The surface covered by this nanobody was rich in lysines, with a few acidic residues and a small hydrophobic patch among them. It spanned loops, helices and strands of the probable cyclic pyranopterin monophosphate synthase (MoaC) of Pyrobaculum aerophilum. All structures and binding outcomes here were computed, and none was measured.

Target sequence: MIVDISKKPDVFRYARASANADVKKCNTAVAAKAATVASRYLPFLHPLPLSATAWCKDGKFYVEGIAHWQTGVEMDVLFGVLVGLLGSGAVKIENLRVEIKQKQTTPPIIENVNTSEAPITREGDLVASAYGRMKVVNLDIVKNPVEKGHPIYAAQTAAALNAKRLCELLGGPCPSVQHFKIEIITSDSVEVRTFIKARDITPAPEALFSAGVALLTIWDMIKKYEKDENGQYPYTYISELHLD

Starting nanobody: EVQLVESGGGLVQPGGSLTLSCAASGFTFSSYWLAWYRQAPGKKRELVAGISSGGDTLYMDSVKGRFTISRDNAKNSVYLQMNSLRAEDTAVYYCAAEYGDEYIDYWGQGTLVTVSS

Predicted complex (target, then binder):
Amino acid sequence: MIVDISKKPDVFRYARASANADVKKCNTAVAAKAATVASRYLPFLHPLPLSATAWCKDGKFYVEGIAHWQTGVEMDVLFGVLVGLLGSGAVKIENLRVEIKQKQTTPPIIENVNTSEAPITREGDLVASAYGRMKVVNLDIVKNPVEKGHPIYAAQTAAALNAKRLCELLGGPCPSVQHFKIEIITSDSVEVRTFIKARDITPAPEALFSAGVALLTIWDMIKKYEKDENGQYPYTYISELHLD
Amino acid sequence: EVQLVESGGGLVQPGGSLTLSCAASGFTFSSYWLAWYRQAPGKKRELVAGISSGGDTLYMDSVKGRFTISRDNAKNSVYLQMNSLRAEDTAVYYCAAEYGDEYIDYWGQGTLVTVSS
């Protein structure tokens, strides 16, 4: 279910997300663009008119977003970080998290940042597997239906659909997916493993993307239970996401 | 002015029962997700149970089968029936209300539940 927001007022919504990754050159243009279209990929996000900015500093990749709208923008900027890192050639991503989210009645101050692009290369094996782990406060909620639906089943569906859709965001040739498999385990955290076979070009980015989309879909479905009393996520984040 | 006022807390022996009530005013109660949170001394505030505007319920594993959340939209009230109480249930219990998948919009002041022999 996409939650009813029809009675919410427009206010300025700000969020900043980050992750650690070892990349040679940051694709901040792809990250900023992906954040603006995140609701097309994460199935329960409300569309909104997002302005987004991305940058890299000291081994971290950042996306911030601003909207004057009815819903927060933290899931959109998390998605931007994920896609930006994949567009930067990352094969290992750590600590994908919301650094801060805010709402306010006056416009936030926007910092100036440079944009950059990186070439996207598709060399590698035609079979790929990825692993992801997300820390959550309320693991029990992930195991049960919530207002939006069942988090695990929704994540499996979203990942399968999105396994074919990363190239819409990155550009270039798309892998012809011949097989996709996903497993989600709830131990002391939420763990995901994806497996993809493709015909002509490596699906390694799609293995990572589909795993990340699964975790972000779960996060979005449970996010009201994960927030602390100040509306922040001090204990909820994707701790690791990498190729096997 | 929005108010959430909890009542029904107190001292109870292990294995005992309590009913918490939360009376709400100043907003459209029937449209809101309602929940009970608790905070034990030295611990972070945690969700206990929630109930959607449509009446769908959610329970944490630590309370499932022992606690029951309910709402009465005619009385603008949400309840927590607590049975088979244990020492680890000792906490300040807070009523919470949320609309539209955002922050908790409103918090009550809390009511203390102490479970001890």
């Amino acid at each position: 279910m996409i939650v009813d927001i029809s009675k919410k007022p427009d206010v300025f919504r700000y969020a900043r997300a980050s992750a650690n990754a070892d990349v040679k050159k940051c694709n901040t243009a792809v990250a900023a663009k992906a954040a603006t279209v995140a609701s097309r990929y994460l199935p329960f996000l409300h569309p909104l008119p997002l302005s987004a900015t991305a940058w890299c500093k000291d081994g971290k990749f950042y996306v911030e977003g601003i909207a004057h709208w009815q819903t927060g923008v933290e899931m959109d900027v998390l998605f931007g970080v994920l896609v930006g890192l994949l567009g930067s050639g990352a094969v290992k991503i750590e600590n994908l998290r919301v650094e801060i989210k805010q709402k306010q009645t006056t416009p936030p101050i926007i910092e100036n940042v440079n944009t950059s692009e990186a070439p996207i290369t598709r060399e590698g094996d035609l079979v790929a597997s990825a692993y992801g782990r997300m820390k959550v406060v309320n693991l029990d909620i992930v195991k049960n239906p919530v207002e939006k639906g069942h988090p695990i089943y929704a994540a499996q569906t979203a990942a399968a659909l999105n396994a074919k859709r990363l190239c819409e965001l990155l550009g270039g040739p798309c892998p012809s997916v011949q097989h996709f498999k996903i497993e989600i385990i709830t131990s002391d955290s939420v763990e995901v493993r994806t497996f993809i076979k493709a015909r002509d070009i490596t699906p390694a980015p799609e293995a990572l993307f589909s795993a990340g989309v699964a975790l972000l879909t779960i996060w979005d479905m449970i996010k009201k239970y994960e927030k602390d009393e100040n509306g922040q996520y001090p204990y909820t984040y994707i701790s690791e996401l990498h190729l096997d | 002015e929005v108010q959430l006022v909890e009542s029904g807390g107190g001292l109870v022996q292990p294995g005992g029962s309590l009913t918490l009530s939360c009376a709400a005013s100043g907003f459209t109660f029937s449209s809101y997700w309602l929940a009970w949170y608790r905070q034990a001394p030295g611990k972070k505030r945690e969700l206990v149970a929630g109930i959607s505007s449509g009446g769908d319920t959610l329970y944490m594993d630590s309370v499932k089968g022992r606690f029951t959340i309910s709402r009465d939209n005619a009385k603008n009230s949400v309840y927590l029936q607590m049975n088979s109480l244990r020492a680890e249930d000792t906490a300040v219990y807070y009523c919470a209300a949320e609309y539209g998948d955002e922050y908790i919009d409103y918090w009550g002041q809390g009511t203390l539940v102490t479970v001890s022999s």

Residues are numbered sequentially along each chain, not by an antibody scheme. In the starting design, the binder's CDR3 loop formed salt bridges through Glu98, Asp101 and Glu102, while its Trp33, Leu47 and Leu58 gathered around target Tyr225. Each candidate was built from, and compared with, the best design up to that point, called the reference.

The first candidate combined Ala97→Lys, Glu102→Ser and Ile104→Leu in CDR3, and it came out behind in the prediction. Binder Ala97 and Ile104 had made no steady contact, but Glu102 had formed salt bridges with target Lys8, Arg13 and Lys103. A short, neutral serine cannot replace those, which was a plausible cause, although the new complex was too uncertain to interpret.

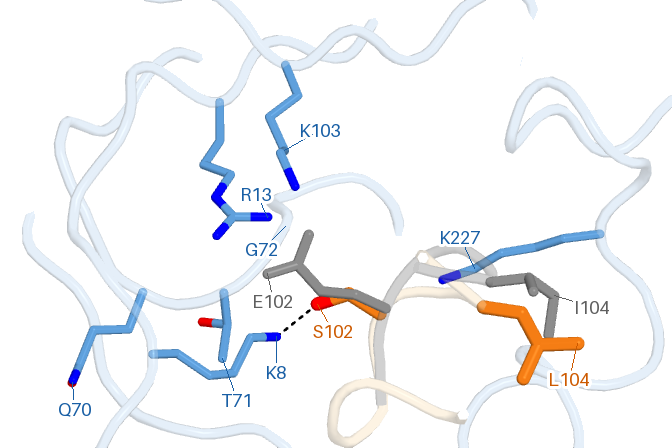
Glu102→Ser and Ile104→Leu near target Lys8, Arg13 and Lys103, with old side chains gray, new ones orange and target residues blue. Each close-up shows one of several predicted models, with close polar atoms joined by dashes; the text counts only contacts that most of the models share.

Trp33→Asp in CDR1, Asp56→Ser in CDR2 and Gly100→Asn in CDR3 were together expected to give a weaker binder. Trp33 had rested against target Lys224 and Tyr225, the Gly100 backbone had hydrogen-bonded to target Lys8, and Asp56 had no regular partner. Lost aromatic packing or a less flexible loop could have been responsible, but no reliable pose emerged to distinguish them.

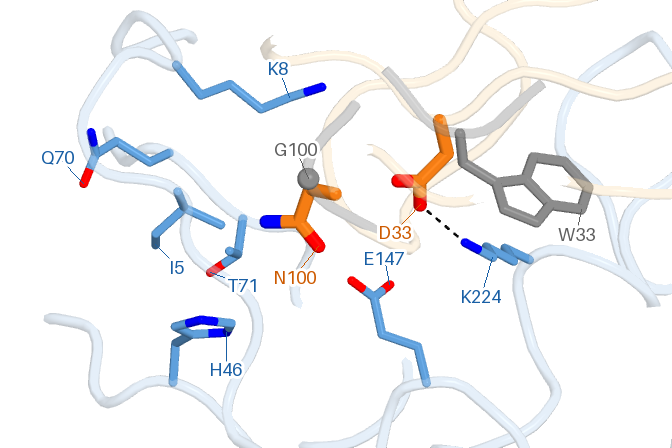
Gly100→Asn and Trp33→Asp with target Lys8, Glu147 and Lys224.

Pairing Tyr99→Trp with Glu102→Ser in CDR3 also left the design behind in the prediction. Tyr99 had lain along target Ile5, Lys7 and Lys8 and hydrogen-bonded to the backbone of target Asp4. The candidate, which could not be placed confidently, had given up both a hydroxyl and a charge, and either might have mattered.

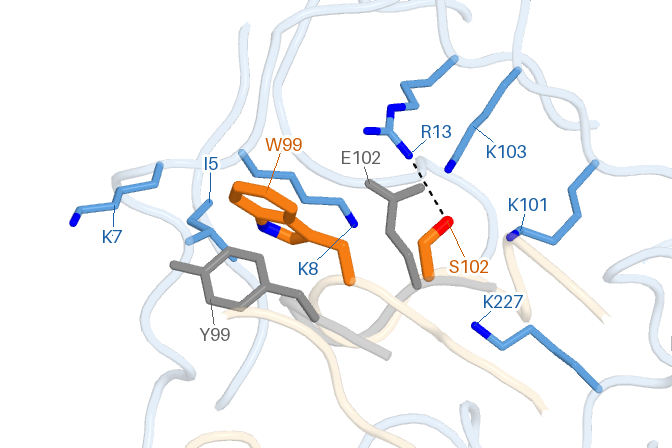
Tyr99→Trp and Glu102→Ser with target Ile5, Lys7, Lys8 and Arg13.

With Asp56→Ser, the framework swap Asp61→Lys and Glu102→Ser, the prediction was for a probably weaker binder. Asp61 had touched target Asp140, placing like charges together, so lysine was chemically reasonable there. No dependable pose showed a new pairing, and losing the Glu102 salt bridges may have outweighed any benefit.

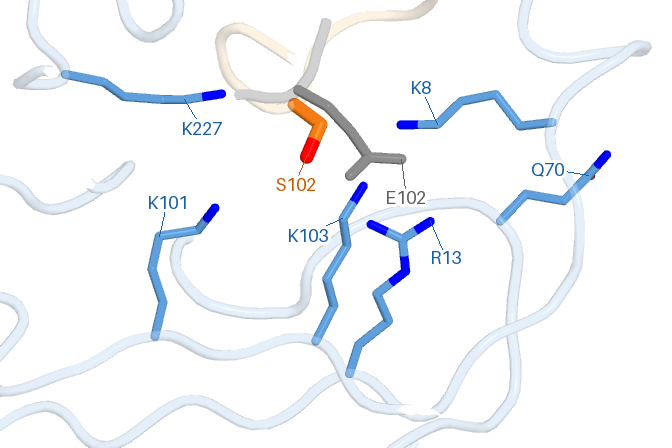
Glu102→Ser with target Lys8, Arg13, Lys101 and Lys103.

The next candidate carried Asp56→Asn in CDR2 with Asp101→Glu and Tyr103→Phe in CDR3, and it came out ahead in the prediction. Asn56 grazed target Val146 and Glu147, where a neutral amide may have suited better than an acid. The longer Glu101 kept the salt bridge to target Lys148 and added packing against Lys224. Phe103 retained tyrosine's contacts with target Lys103 and Gly231 and extended them to Lys101 and Gln102. All three swaps entered the new reference.

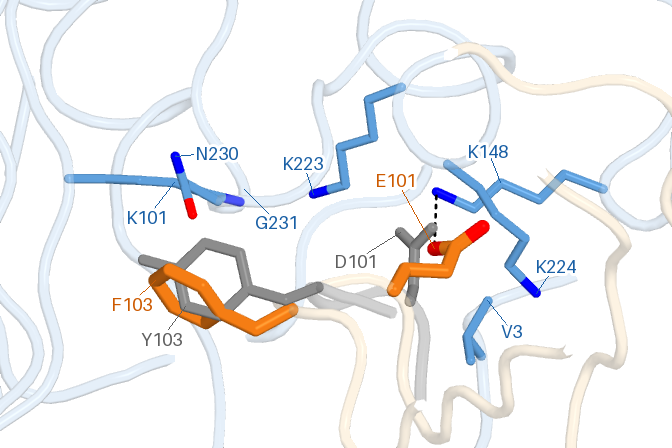
Asp101→Glu and Tyr103→Phe with target Lys101, Lys148, Lys224 and Gly231.

Phe103→Tyr alone, a reversal, was expected to make a far weaker binder. Phenylalanine had lain against the target strand from Lys101 to Lys103, and restoring the hydroxyl left no trustworthy pose. This suggested that the site accommodated a plain ring better than one with a polar tip, at least in this background, since the starting design had docked with tyrosine.

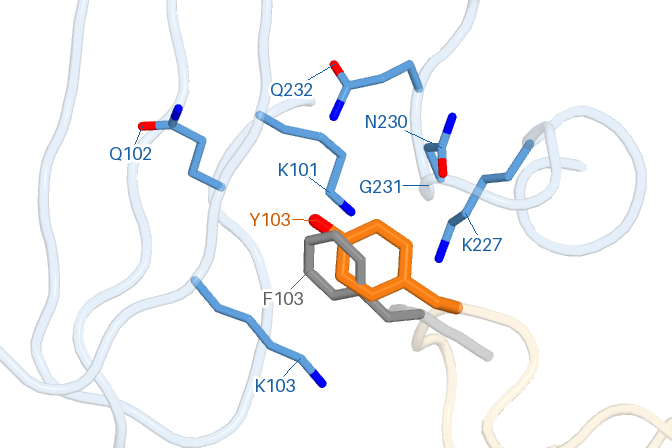
Phe103→Tyr with target Lys101, Gln102, Lys103 and Gly231.

Asn56→Asp, Glu102→Ser and Phe103→Tyr together fell far behind in the prediction. Beyond restoring the hydroxyl, they returned an acid near target Glu147 and removed the one paired with target Lys8 and Arg13. The new contacts were unresolved, and the tyrosine alone could have accounted for the result.

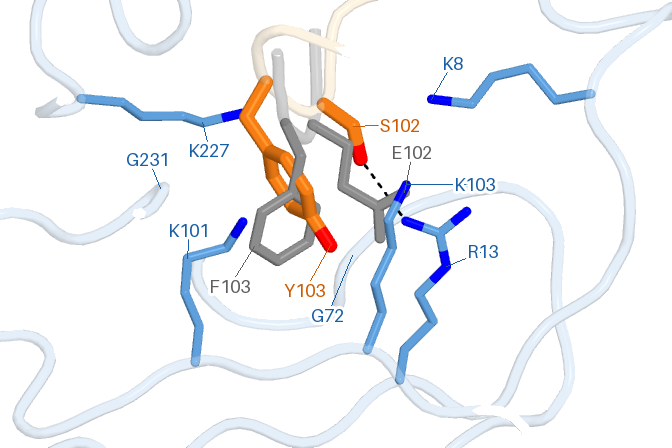
Glu102→Ser and Phe103→Tyr with target Lys8, Arg13, Lys101 and Lys103.

Gly50→Tyr in CDR2, combined with Phe103→Tyr, was likewise expected to yield a much weaker binder. Gly50 had made no lasting contact, and the position of its replacement was uncertain. Because the swap at 103 had been so costly by itself, this candidate said little about position 50.

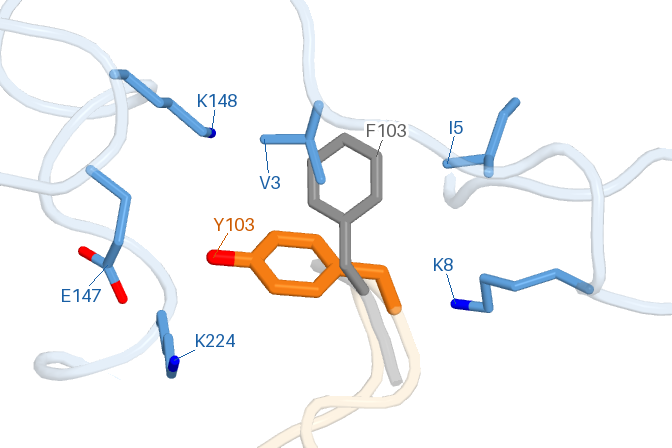
Phe103→Tyr, with the old binder laid onto the new pose, beside target Val3, Ile5, Lys8 and Lys148.

Leu58→Val in CDR2 and Glu102→Asp in CDR3 shortened two side chains, and the candidate came out ahead in the prediction. Val58 covered target Ile141 and Tyr225 as leucine had. Asp102 gave up contacts with target Thr71 and Gly72 but kept the salt bridges to Lys8 and Arg13. Nearby, binder Tyr99 gained a hydrogen bond to target Ser6, and binder Glu98 a salt bridge to target Lys224, so the loop may have seated better. Both swaps were carried forward, with their separate contributions unknown.

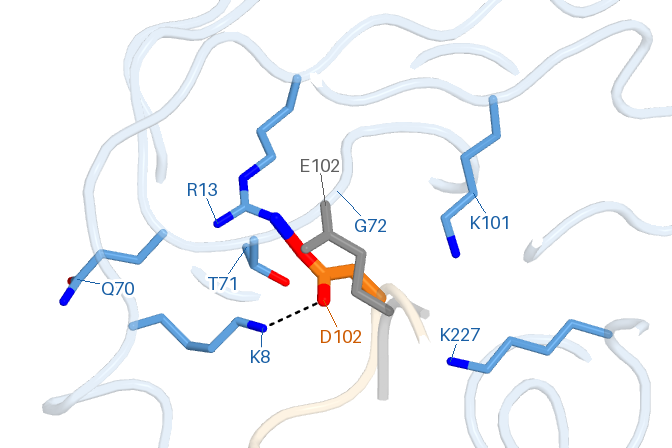
Glu102→Asp with target Lys8, Arg13, Thr71 and Gly72.

A candidate with Ser52→Tyr and Ser53→Lys in CDR2 and Tyr99→Glu in CDR3 came out far behind in the prediction. Ser52 had touched target Glu147, while Ser53 had no steady partner. Tyr99 had packed and hydrogen-bonded along the target loop from Asp4 to Lys8. Glutamate removed the ring and might have been repelled by Asp4, though without a credible pose, crowding in CDR2 remained possible too.

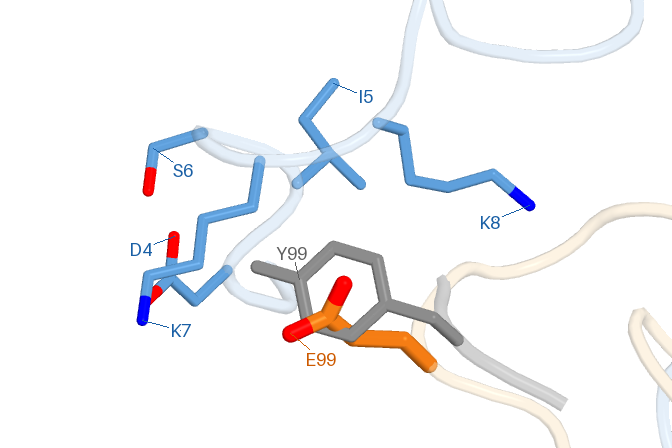
Tyr99→Glu with the target segment from Asp4 to Lys8.

Thr28→Asp in CDR1, with Glu98→Tyr and Ile104→His in CDR3, was expected to produce a far weaker binder. Thr28 had only brushed target Lys7 and Ile104 had no consistent contact, whereas Glu98 had bridged target Lys224 and Lys227. Losing that charge seemed the likeliest explanation, but the complex could not be modelled with confidence.

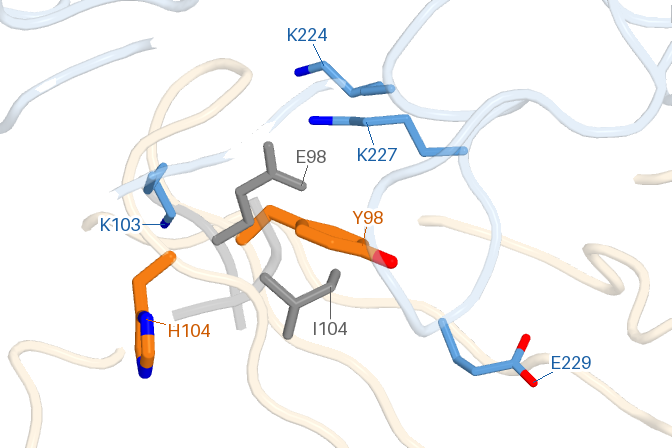
Glu98→Tyr and Ile104→His with target Lys103, Lys224, Lys227 and Glu229.

Trp33→Asp in CDR1, Gly50→Tyr and Thr57→Ile in CDR2, and Asp61→Pro in the framework put the next candidate far ahead in the prediction. Tyr50 now lay against target Lys224 and Tyr225, the residues Trp33 had covered, and Asp33 formed a salt bridge with Lys224 despite sitting near target Glu147. Binder Glu98 lost its own bridge to that lysine. Pro61 removed an acid from beside target Asp140 and lightly touched Asn138, while Ile57 made no steady contact.

Trp33→Asp and Gly50→Tyr had each appeared in a candidate that fell behind. Together they may have been complementary, with one position taking over the aromatic packing as the other supplied a charge. No variant isolated that pairing, and all four swaps passed into the reference.

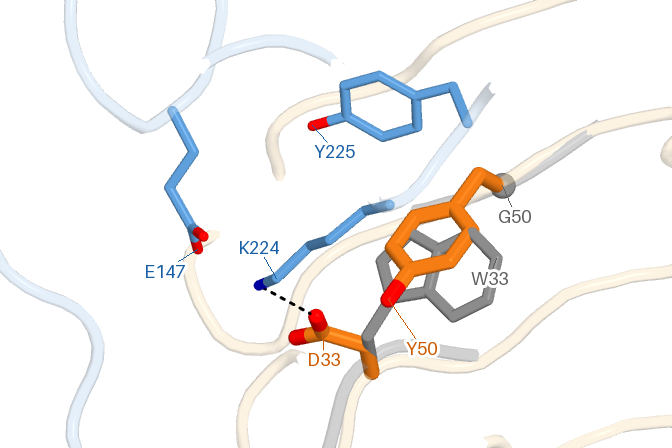
Trp33→Asp and Gly50→Tyr with target Glu147, Lys224 and Tyr225.

Tyr50→Trp in CDR2 came out about level in the prediction. The larger ring covered the same target Lys224 and Tyr225, suggesting that either aromatic could serve. Elsewhere, binder Arg45 gained a salt bridge to target Glu229 while binder Glu101 lost one to target Lys223. The reference kept tyrosine.

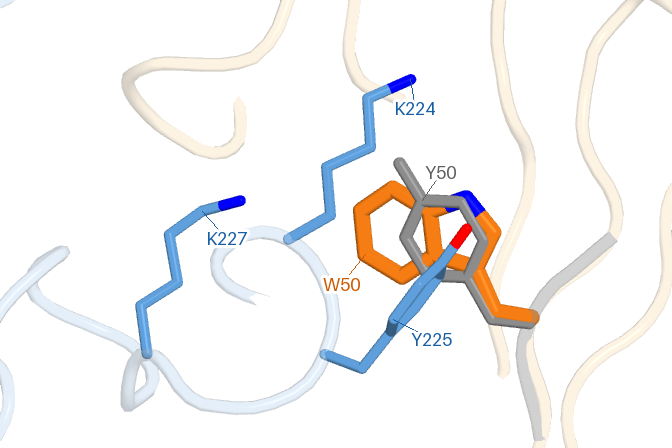
Tyr50→Trp with target Lys224, Tyr225 and Lys227.

Pro61→Lys in the framework and Glu98→Asp in CDR3 left expected binding essentially unchanged. Lys61 only skimmed target Asp140, without forming a salt bridge, and Asp98 preserved glutamate's pairing with target Lys227. Charge appeared to matter more than length at position 98. Neither swap was kept.

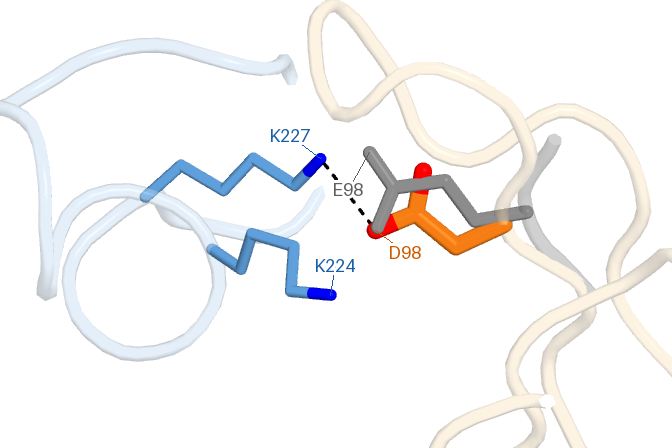
Glu98→Asp with target Lys224 and Lys227.

The best design overall was therefore the reference carrying Trp33→Asp, Gly50→Tyr, Asp56→Asn, Thr57→Ile, Leu58→Val, Asp61→Pro, Asp101→Glu, Glu102→Asp and Tyr103→Phe. It had a confidently modelled interface and was expected to be a far stronger binder than the starting nanobody.

Final nanobody: EVQLVESGGGLVQPGGSLTLSCAASGFTFSSYDLAWYRQAPGKKRELVAYISSGGNIVYMPSVKGRFTISRDNAKNSVYLQMNSLRAEDTAVYYCAAEYGEDFIDYWGQGTLVTVSS

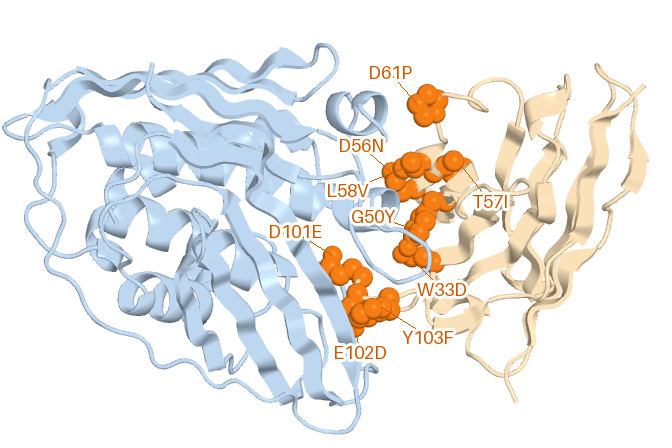
The whole final complex, with the target pale blue, the binder pale orange and side chains that differ from the start as orange spheres.

Against this target, the predictions favored acidic side chains facing the basic residues. Binder Asp33 paired with target Lys224, either acid at position 98 with Lys227, binder Glu101 with Lys148 and Lys223, and binder Asp102 with Lys8 and Arg13. They also favored well-placed rings on the binder: Tyr99 along the target's N-terminal loop, Phe103 against its strand, and tyrosine or tryptophan at position 50 over its Lys224 and Tyr225. Binder Leu47 and Val58 completed the hydrophobic cover of target Tyr225, and the preferred design had no acid at positions 56 and 61, near target Glu147 and Asp140.

The clearest thing to avoid was a return to tyrosine at binder position 103. Candidates that removed the charge at 98 or 102, or replaced Tyr99, also fell behind in the predictions, although those swaps were only ever tried alongside others.